Shaping a small helical binder against a HicB antitoxin

The target was a HicB family antitoxin from a type II toxin-antitoxin system of Rhizobium leguminosarum. Its site spanned strands, helices and loops, and mixed hydrophobic patches with many acidic side chains.

Target sequence: MTTYAYAATFEPTSTEGGFIVTFEDVPEAITEGRDMAEAYEMAMDALGVALRAYLQIGKPRPAPVAKGVMISPAPDVVAKIAVIETFQQAGITHHDLADRLGKNENAIRKLLDPDVRTKLPLLLRGLGAMGMRLEIQLRSAEVG

The starting binder had 64 residues and met the site with two helices: ERERERRRDRFLKSALTFGRILRQIAKRNGTAESERRFNDFMDRVRRIAKHYGVDFFLLLFLIR

Folding the sequences together gives this model.
């Protein structure tokens, strides 16, 4: 079981109703928002940036072991990270994946680039070609 | 109080480490997207540094 959700901590700022958001397991993902909704959105984005940076420097992302409010990056960012991680573990070439998807190698280079936006359908096809599927869970925002 | 100080110290370490990583990625890739990510991160660091009473310009200097 593989997850891209990490525990977030929301620290109220003293004067404005805003929050600083940190992730114990991903210290690089630090952000803030002026209210809870903005803070949550900024946290999803900051986490996505941090996790993609791990890919760009060739390091595995931290294990999600801490407890807290579970946040993941946006679904397309999660799918992009998953495609790249799966490819790194699959032991196949760019050519092999290109053949499986009916694409040229330049399209695969873009697919595997953390800085390139790829639409979700192609990302899901890429995962399927490598034997993986994403499951998406809907959760309430926990109003208390 | 001690918990807030621990969070400040963790923030400082993370900001230096990740700021340098993002700057390195921006220099290596040279893309508008990588530069935007670095600048966005530094803007967040500036706001958080204000919260903890940390000198942002010193942080920026150390990150370079």
């Amino acid at each position: 079981m593989t997850t891209y959700a990490y525990a977030a901590t929301f620290e109220p700022t003293s004067t404005e109703g805003g929050f600083i958001v940190t992730f114990e397991d991903v210290p690089e993902a630090i952000t803030e928002g002026r209210d809870m909704a903005e803070a949550y959105e900024m946290a999803m984005d900051a986490l996505g940036v941090a996790l993609r940076a791990y890919l760009q420097i060739g390091k595995p992302r931290p294990a999600p072991v801490a407890k807290g409010v579970m946040i993941s990056p946006a679904p397309d960012v999660v799918a992009k990270i998953a495609v790249i991680e799966t490819f790194q573990q699959a032991g196949i070439t760019h050519h092999d994946l290109a053949d499986r998807l009916g694409k040229n190698e330049n399209a695969i280079r873009k697919l595997l680039d953390p800085d390139v936006r790829t639409k979700l359908p192609l990302l899901l096809r890429g995962l399927g070609a490598m034997g993986m599927r994403l499951e998406i869970q809907l959760r309430s925002a926990e109003v208390g | 109080e001690r918990e807030r100080e621990r969070r400040r110290d963790r923030f400082l370490k993370s900001a230096l480490t990740f700021g340098r990583i993002l700057r390195q990625i921006a220099k290596r890739n040279g893309t508008a997207e990588s530069e935007r990510r670095f600048n966005d991160f530094m803007d967040r660091v500036r706001r958080i540094a204000k919260h903890y009473g940390v000198d942002f310009f010193l942080l920026l200097f150390l990150i370079r």

Every structure and binding outcome here came from a prediction model, and none was measured in an assay. Each variant was built on the best design so far, the incumbent, and compared with it.

The first variant was R4Q+S14Y+F18S+I25F, all in helix 1. R4 had no steady partner, and S14 hydrogen-bonded to the backbone of the target's P27. F18 lay against the target's E28, V49, A50 and A53, and I25 against its A53, Q56 and I57. The prediction suggested far poorer binding. No reliable pose emerged, and no single substitution could be blamed.

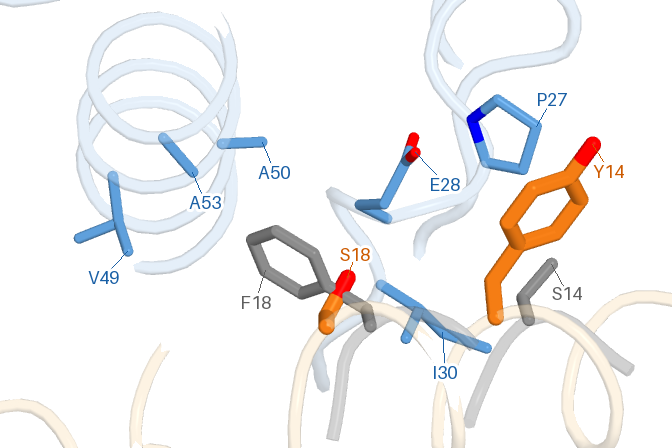
F18S and S14Y near the target's P27, E28, V49 and A53, with old side chains gray, new ones orange and target residues blue. These views use one predicted model apiece and draw its polar contacts as dashes; the text follows the consensus of the predictions, so the two can differ.

Next came F11A+R37D+R44K+R47H. F11 had rested on the target's I30, and R37 on its V49, near R52 and paired with D115. R44 and R47 formed salt bridges to the target's D45 and E32, respectively. Carrying these changes, the binder was predicted to roughly match the incumbent, which stayed. A11 hardly reached the target's I30, D37 paired with its R52, and K44 and H47 both engaged its E32. Gains and losses may have cancelled.

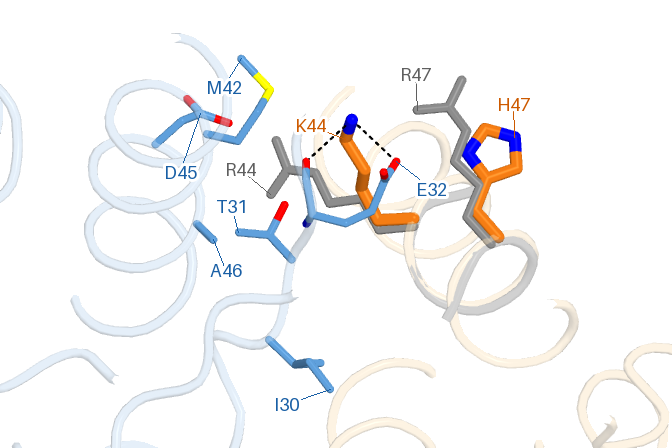
R44K and R47H beside the target's T31, E32, M42 and D45.

I25Q replaced the isoleucine that sat against the target's A53, Q56 and I57. It came out behind the incumbent in the prediction, with no dependable pose. A polar amide was probably a poor substitute on this largely hydrophobic patch.

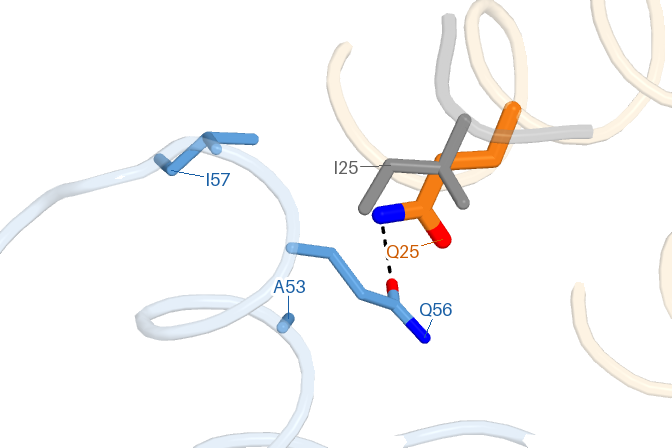
I25Q with the target's A53, Q56 and I57.

In L22A+N29S+F41K+I48K, the original L22 touched the target's V49, N29 hydrogen-bonded to its D115, F41 grazed its E28, and I48 covered its I20, T31 and E32. As modeled, the combination appeared to impair binding severely, and the binder found no settled placement. Losing three hydrophobic side chains at once was a plausible cause.

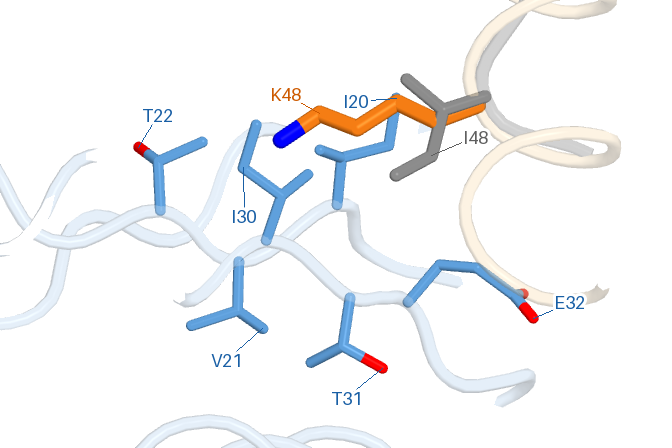
I48K, overlaid on the earlier design's pose, near the target's I20, T31 and E32.

R44L changed a helix 2 arginine that hydrogen-bonded to the target's T31 and formed a salt bridge with its D45. Predicted affinity worsened. The pose was uncertain, but leucine could make neither interaction, which suggested that this acidic neighborhood favored a positive charge.

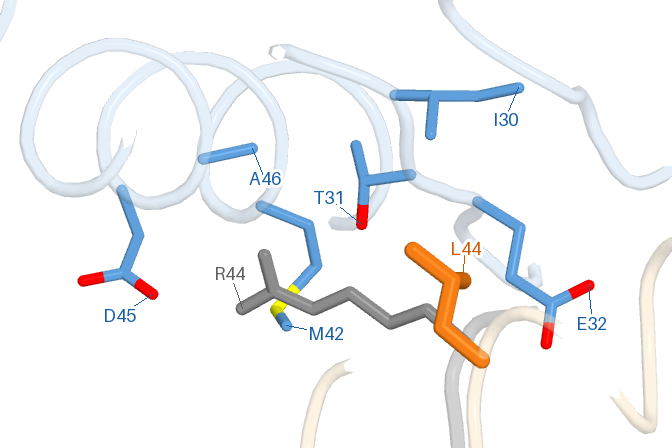
R44L among the target's T31, E32, M42 and D45.

Then came F11W+R28S+R47K+I48R. F11 had contacted the target's I30, R28 its Q56 backbone, R47 its E32, and I48 the strand surface around its I20. In short, the model pointed to much worse binding, without a credible pose. Putting a charge at binder position 48 may have hurt, though it was not tested alone.

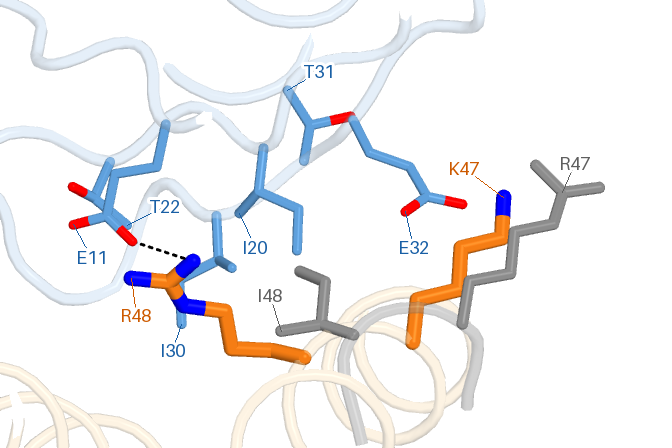
I48R and R47K near the target's I20, T31 and E32.

I25M again altered the residue on the target's A53, Q56 and I57. The calculation suggested far poorer binding and gave no trustworthy pose. Methionine is hydrophobic, so that property alone seemed insufficient. Like glutamine, it is longer and more flexible than isoleucine, whose compact, branched shape may have been what fitted.

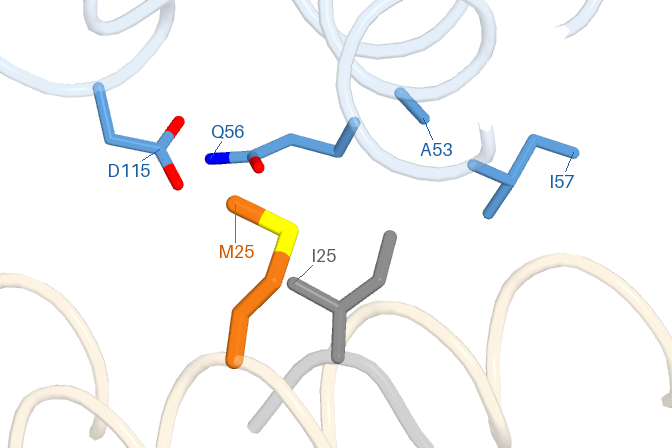
I25M with the target's A53, Q56 and I57.

F41W enlarged a ring that only brushed the target's E28. With it, the modeled interaction was weaker than the incumbent's. Tryptophan made the same marginal contact, so the extra bulk gained nothing visible, and the contacts left the loss unexplained.

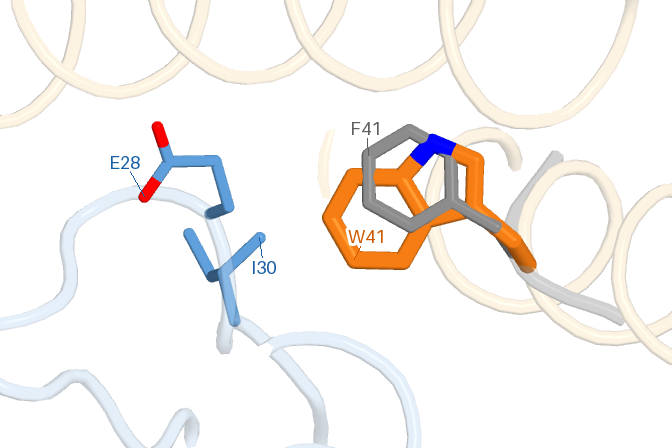
F41W beside the target's E28 and I30.

F18Q replaced the ring lying across the target's E28, V49, A50 and A53. It came out far ahead in the prediction and became the incumbent. Q18 kept only the contact with the target's E28, so the contacts alone did not explain the gain. Perhaps glutamine suited that acidic neighbor better, or removing the ring let the helices settle differently.

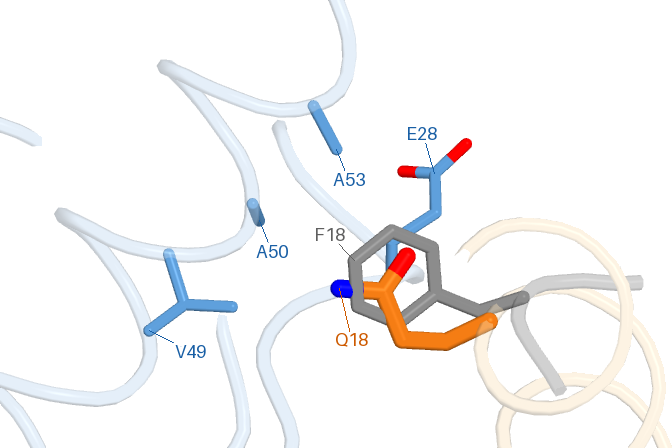
F18Q with the target's E28, V49, A50 and A53.

On that background came T17I+R28K+R37Q+Y52H. T17 had skimmed the target's E28, R28 bonded to its Q56 backbone, and Y52 leaned on its I20. R37 touched the target's V49, R52 and P114 and paired with its D115. In the model, the set appeared to impair binding greatly. With no convincing pose, the damage could not be traced to one position.

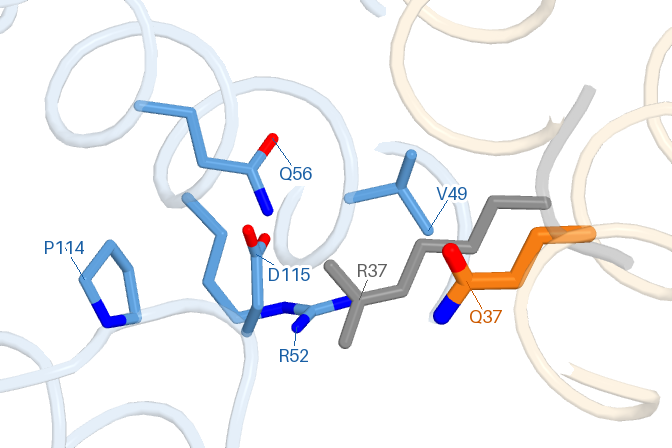
R37Q near the target's V49, R52, P114 and D115.

R37D, this time alone, reversed the charge of an arginine that paired with the target's D115 but also lay close to its positive R52. Predicted affinity improved, and the variant became the incumbent. D37 kept contact with the target's V49 and formed a salt bridge to its R52, although it now sat near the like-charged D115. The binder's R28 and N29 gained hydrogen bonds to the target's Q56, and the binder's T31 settled against D115. Pairing with the target's R52 was apparently the better arrangement.

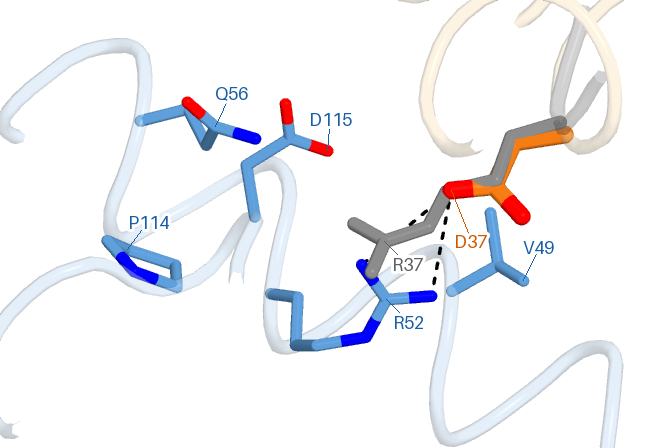
R37D with the target's V49, R52, Q56 and D115.

R10W+S14A+E33Q+R44K followed. R10 had no regular contact, S14 bonded to the target's P27 backbone, and E33 paired with its R52. R44 by now lay on the target's E32 and M42, with a salt bridge to E32. The verdict was likely better binding, and this variant took over as incumbent. W10 spread across the target's T22, E24 and P27, A14 met its I30, and Q33 made only glancing contacts. K44 kept the salt bridge and added contacts with the target's T31 and E32 backbone. The binder's H51 also bonded to the target's E11. The added packing may have helped, but no substitution could be credited individually.

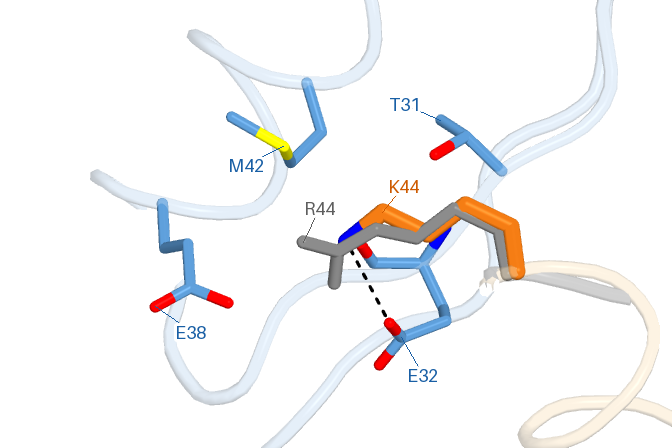
R44K beside the target's T31, E32 and M42.

In Q18M+R23Y+D37R+K44R, the outgoing Q18 touched the target's E28, R23 had no stable partner, D37 paired with the target's R52, and K44 with its E32. The prediction suggested poorer binding. M18 reached the target's V49 and A50, Y23 remained unengaged, and R44 paired with the target's E32 and E38. R37 again faced the target's R52, and the hydrogen bonds that the binder's R28 and N29 had gained to the target's Q56 disappeared. Undoing R37D probably contributed.

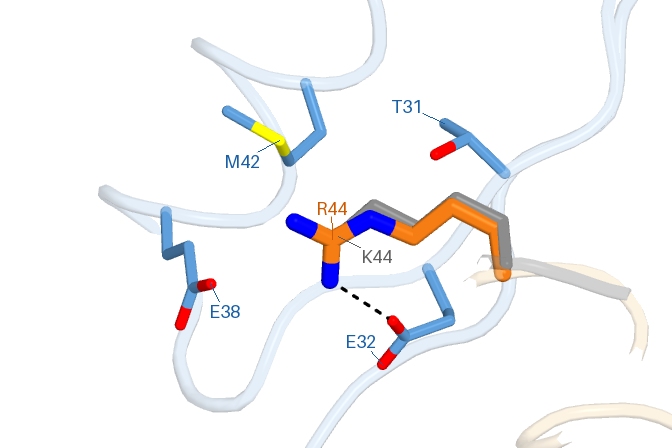
K44R with the target's T31, E32, E38 and M42.

I48F changed the residue nestled among the target's I20, I30, T31 and E32. The resulting interaction was predicted to be far weaker than the incumbent's, and no clear pose remained. The ring was probably too bulky for that space, as the long, charged lysine and arginine may also have been.

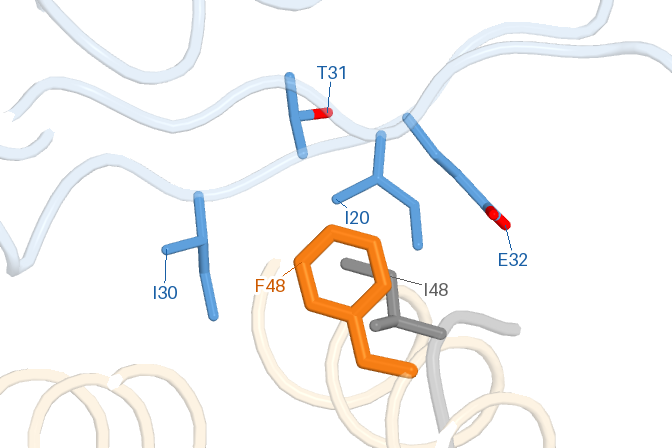
I48F among the target's I20, I30, T31 and E32.

Next was R7K+Q33K+D37R+Y52S. R7 and Y52 had both engaged the target's E11, with Y52 also on its I20. Q33 lay at the fringe of the target's R52, and D37 paired with it. The variant fell far behind in the prediction and had no secure pose. Two new positive charges near the target's R52 could have repelled it, while serine was probably too short to replace tyrosine's contacts.

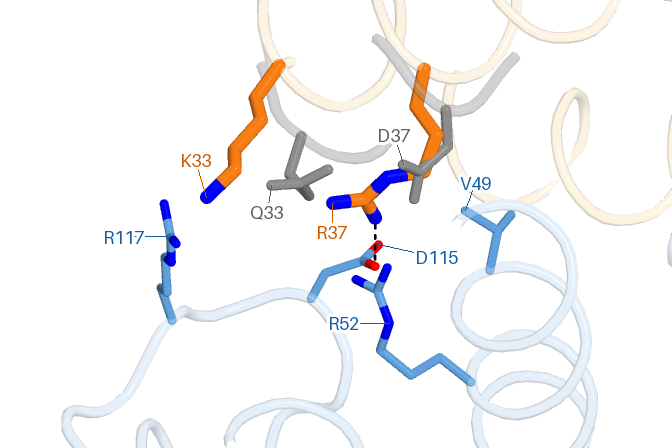
D37R and Q33K near the target's R52, D115 and R117.

In W10M+Q18N+N29R+F41M, W10 had covered the target's T22, E24 and P27, and Q18 touched its E28. N29 bonded to the target's Q56 and D115, and F41 now rested on its I30. Modeled binding appeared heavily impaired. N18 bonded to the target's E28 backbone, R29 paired with its D113 and D115, and M41 stayed on its I30. But M10 lost steady contact, and hydrogen bonds to the target's Q56 were lost at binder positions 28 and 29. The new salt bridges apparently did not compensate.

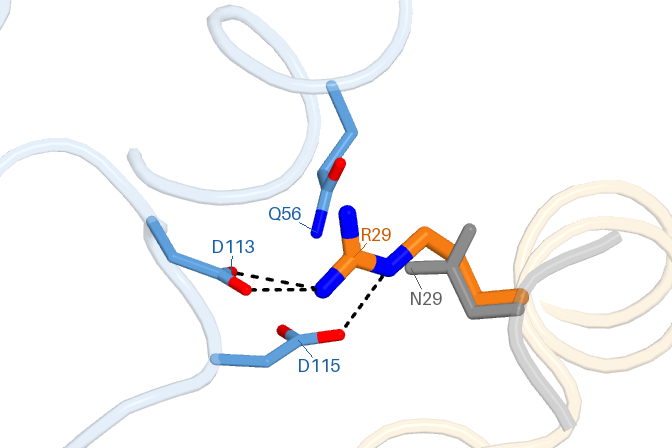
N29R with the target's Q56, D113 and D115.

D37E lengthened the acid that touched the target's V49 and paired with its R52. Predicted affinity was about maintained, and the incumbent stayed. E37 made the same contacts, with small shifts elsewhere, suggesting that charge mattered more than length here.

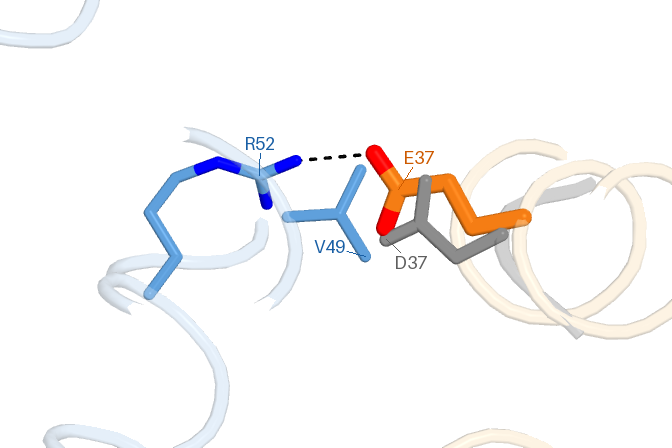
D37E beside the target's V49 and R52.

The best design overall carried R10W+S14A+F18Q+E33Q+R37D+R44K. It was predicted to bind far better than the start, with a confidently modeled interface.

Final sequence: ERERERRRDWFLKAALTQGRILRQIAKRNGTAQSERDFNDFMDKVRRIAKHYGVDFFLLLFLIR

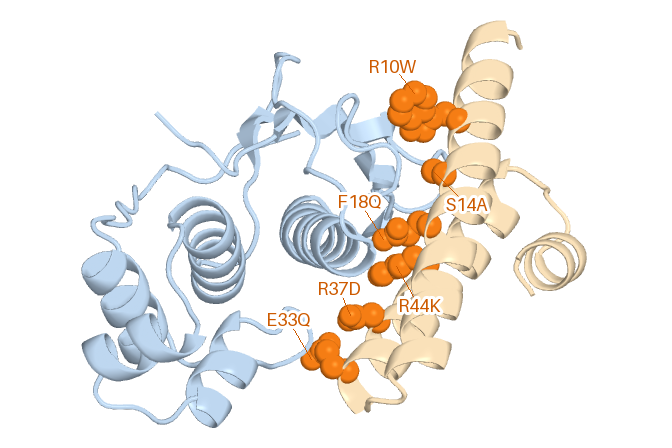
The final complex, with the target pale blue, the binder pale orange and side chains that differ from the start as orange spheres.

So what did this target want? The predictions favored compact, branched hydrophobes at two binder positions: I25 on the target's A53, Q56 and I57, and I48 on its strands around I20. They favored glutamine over phenylalanine at binder position 18, an acid of either length at 37 facing the target's R52, and a positive side chain at 44 near its E32.

Around these, the binder's R28 and N29 hydrogen-bonded to the target's Q56, while R7, H51 and Y52 engaged its E11, and R47 its E32. The binder's W10 covered the target's P27 region, and F11, A14 and F41 gathered on its I30, although the support for W10 and A14 came only from a combined change. The predictions argued against glutamine or methionine at binder position 25, a ring at 48, tryptophan at 41, leucine at 44, and a positive charge at 37.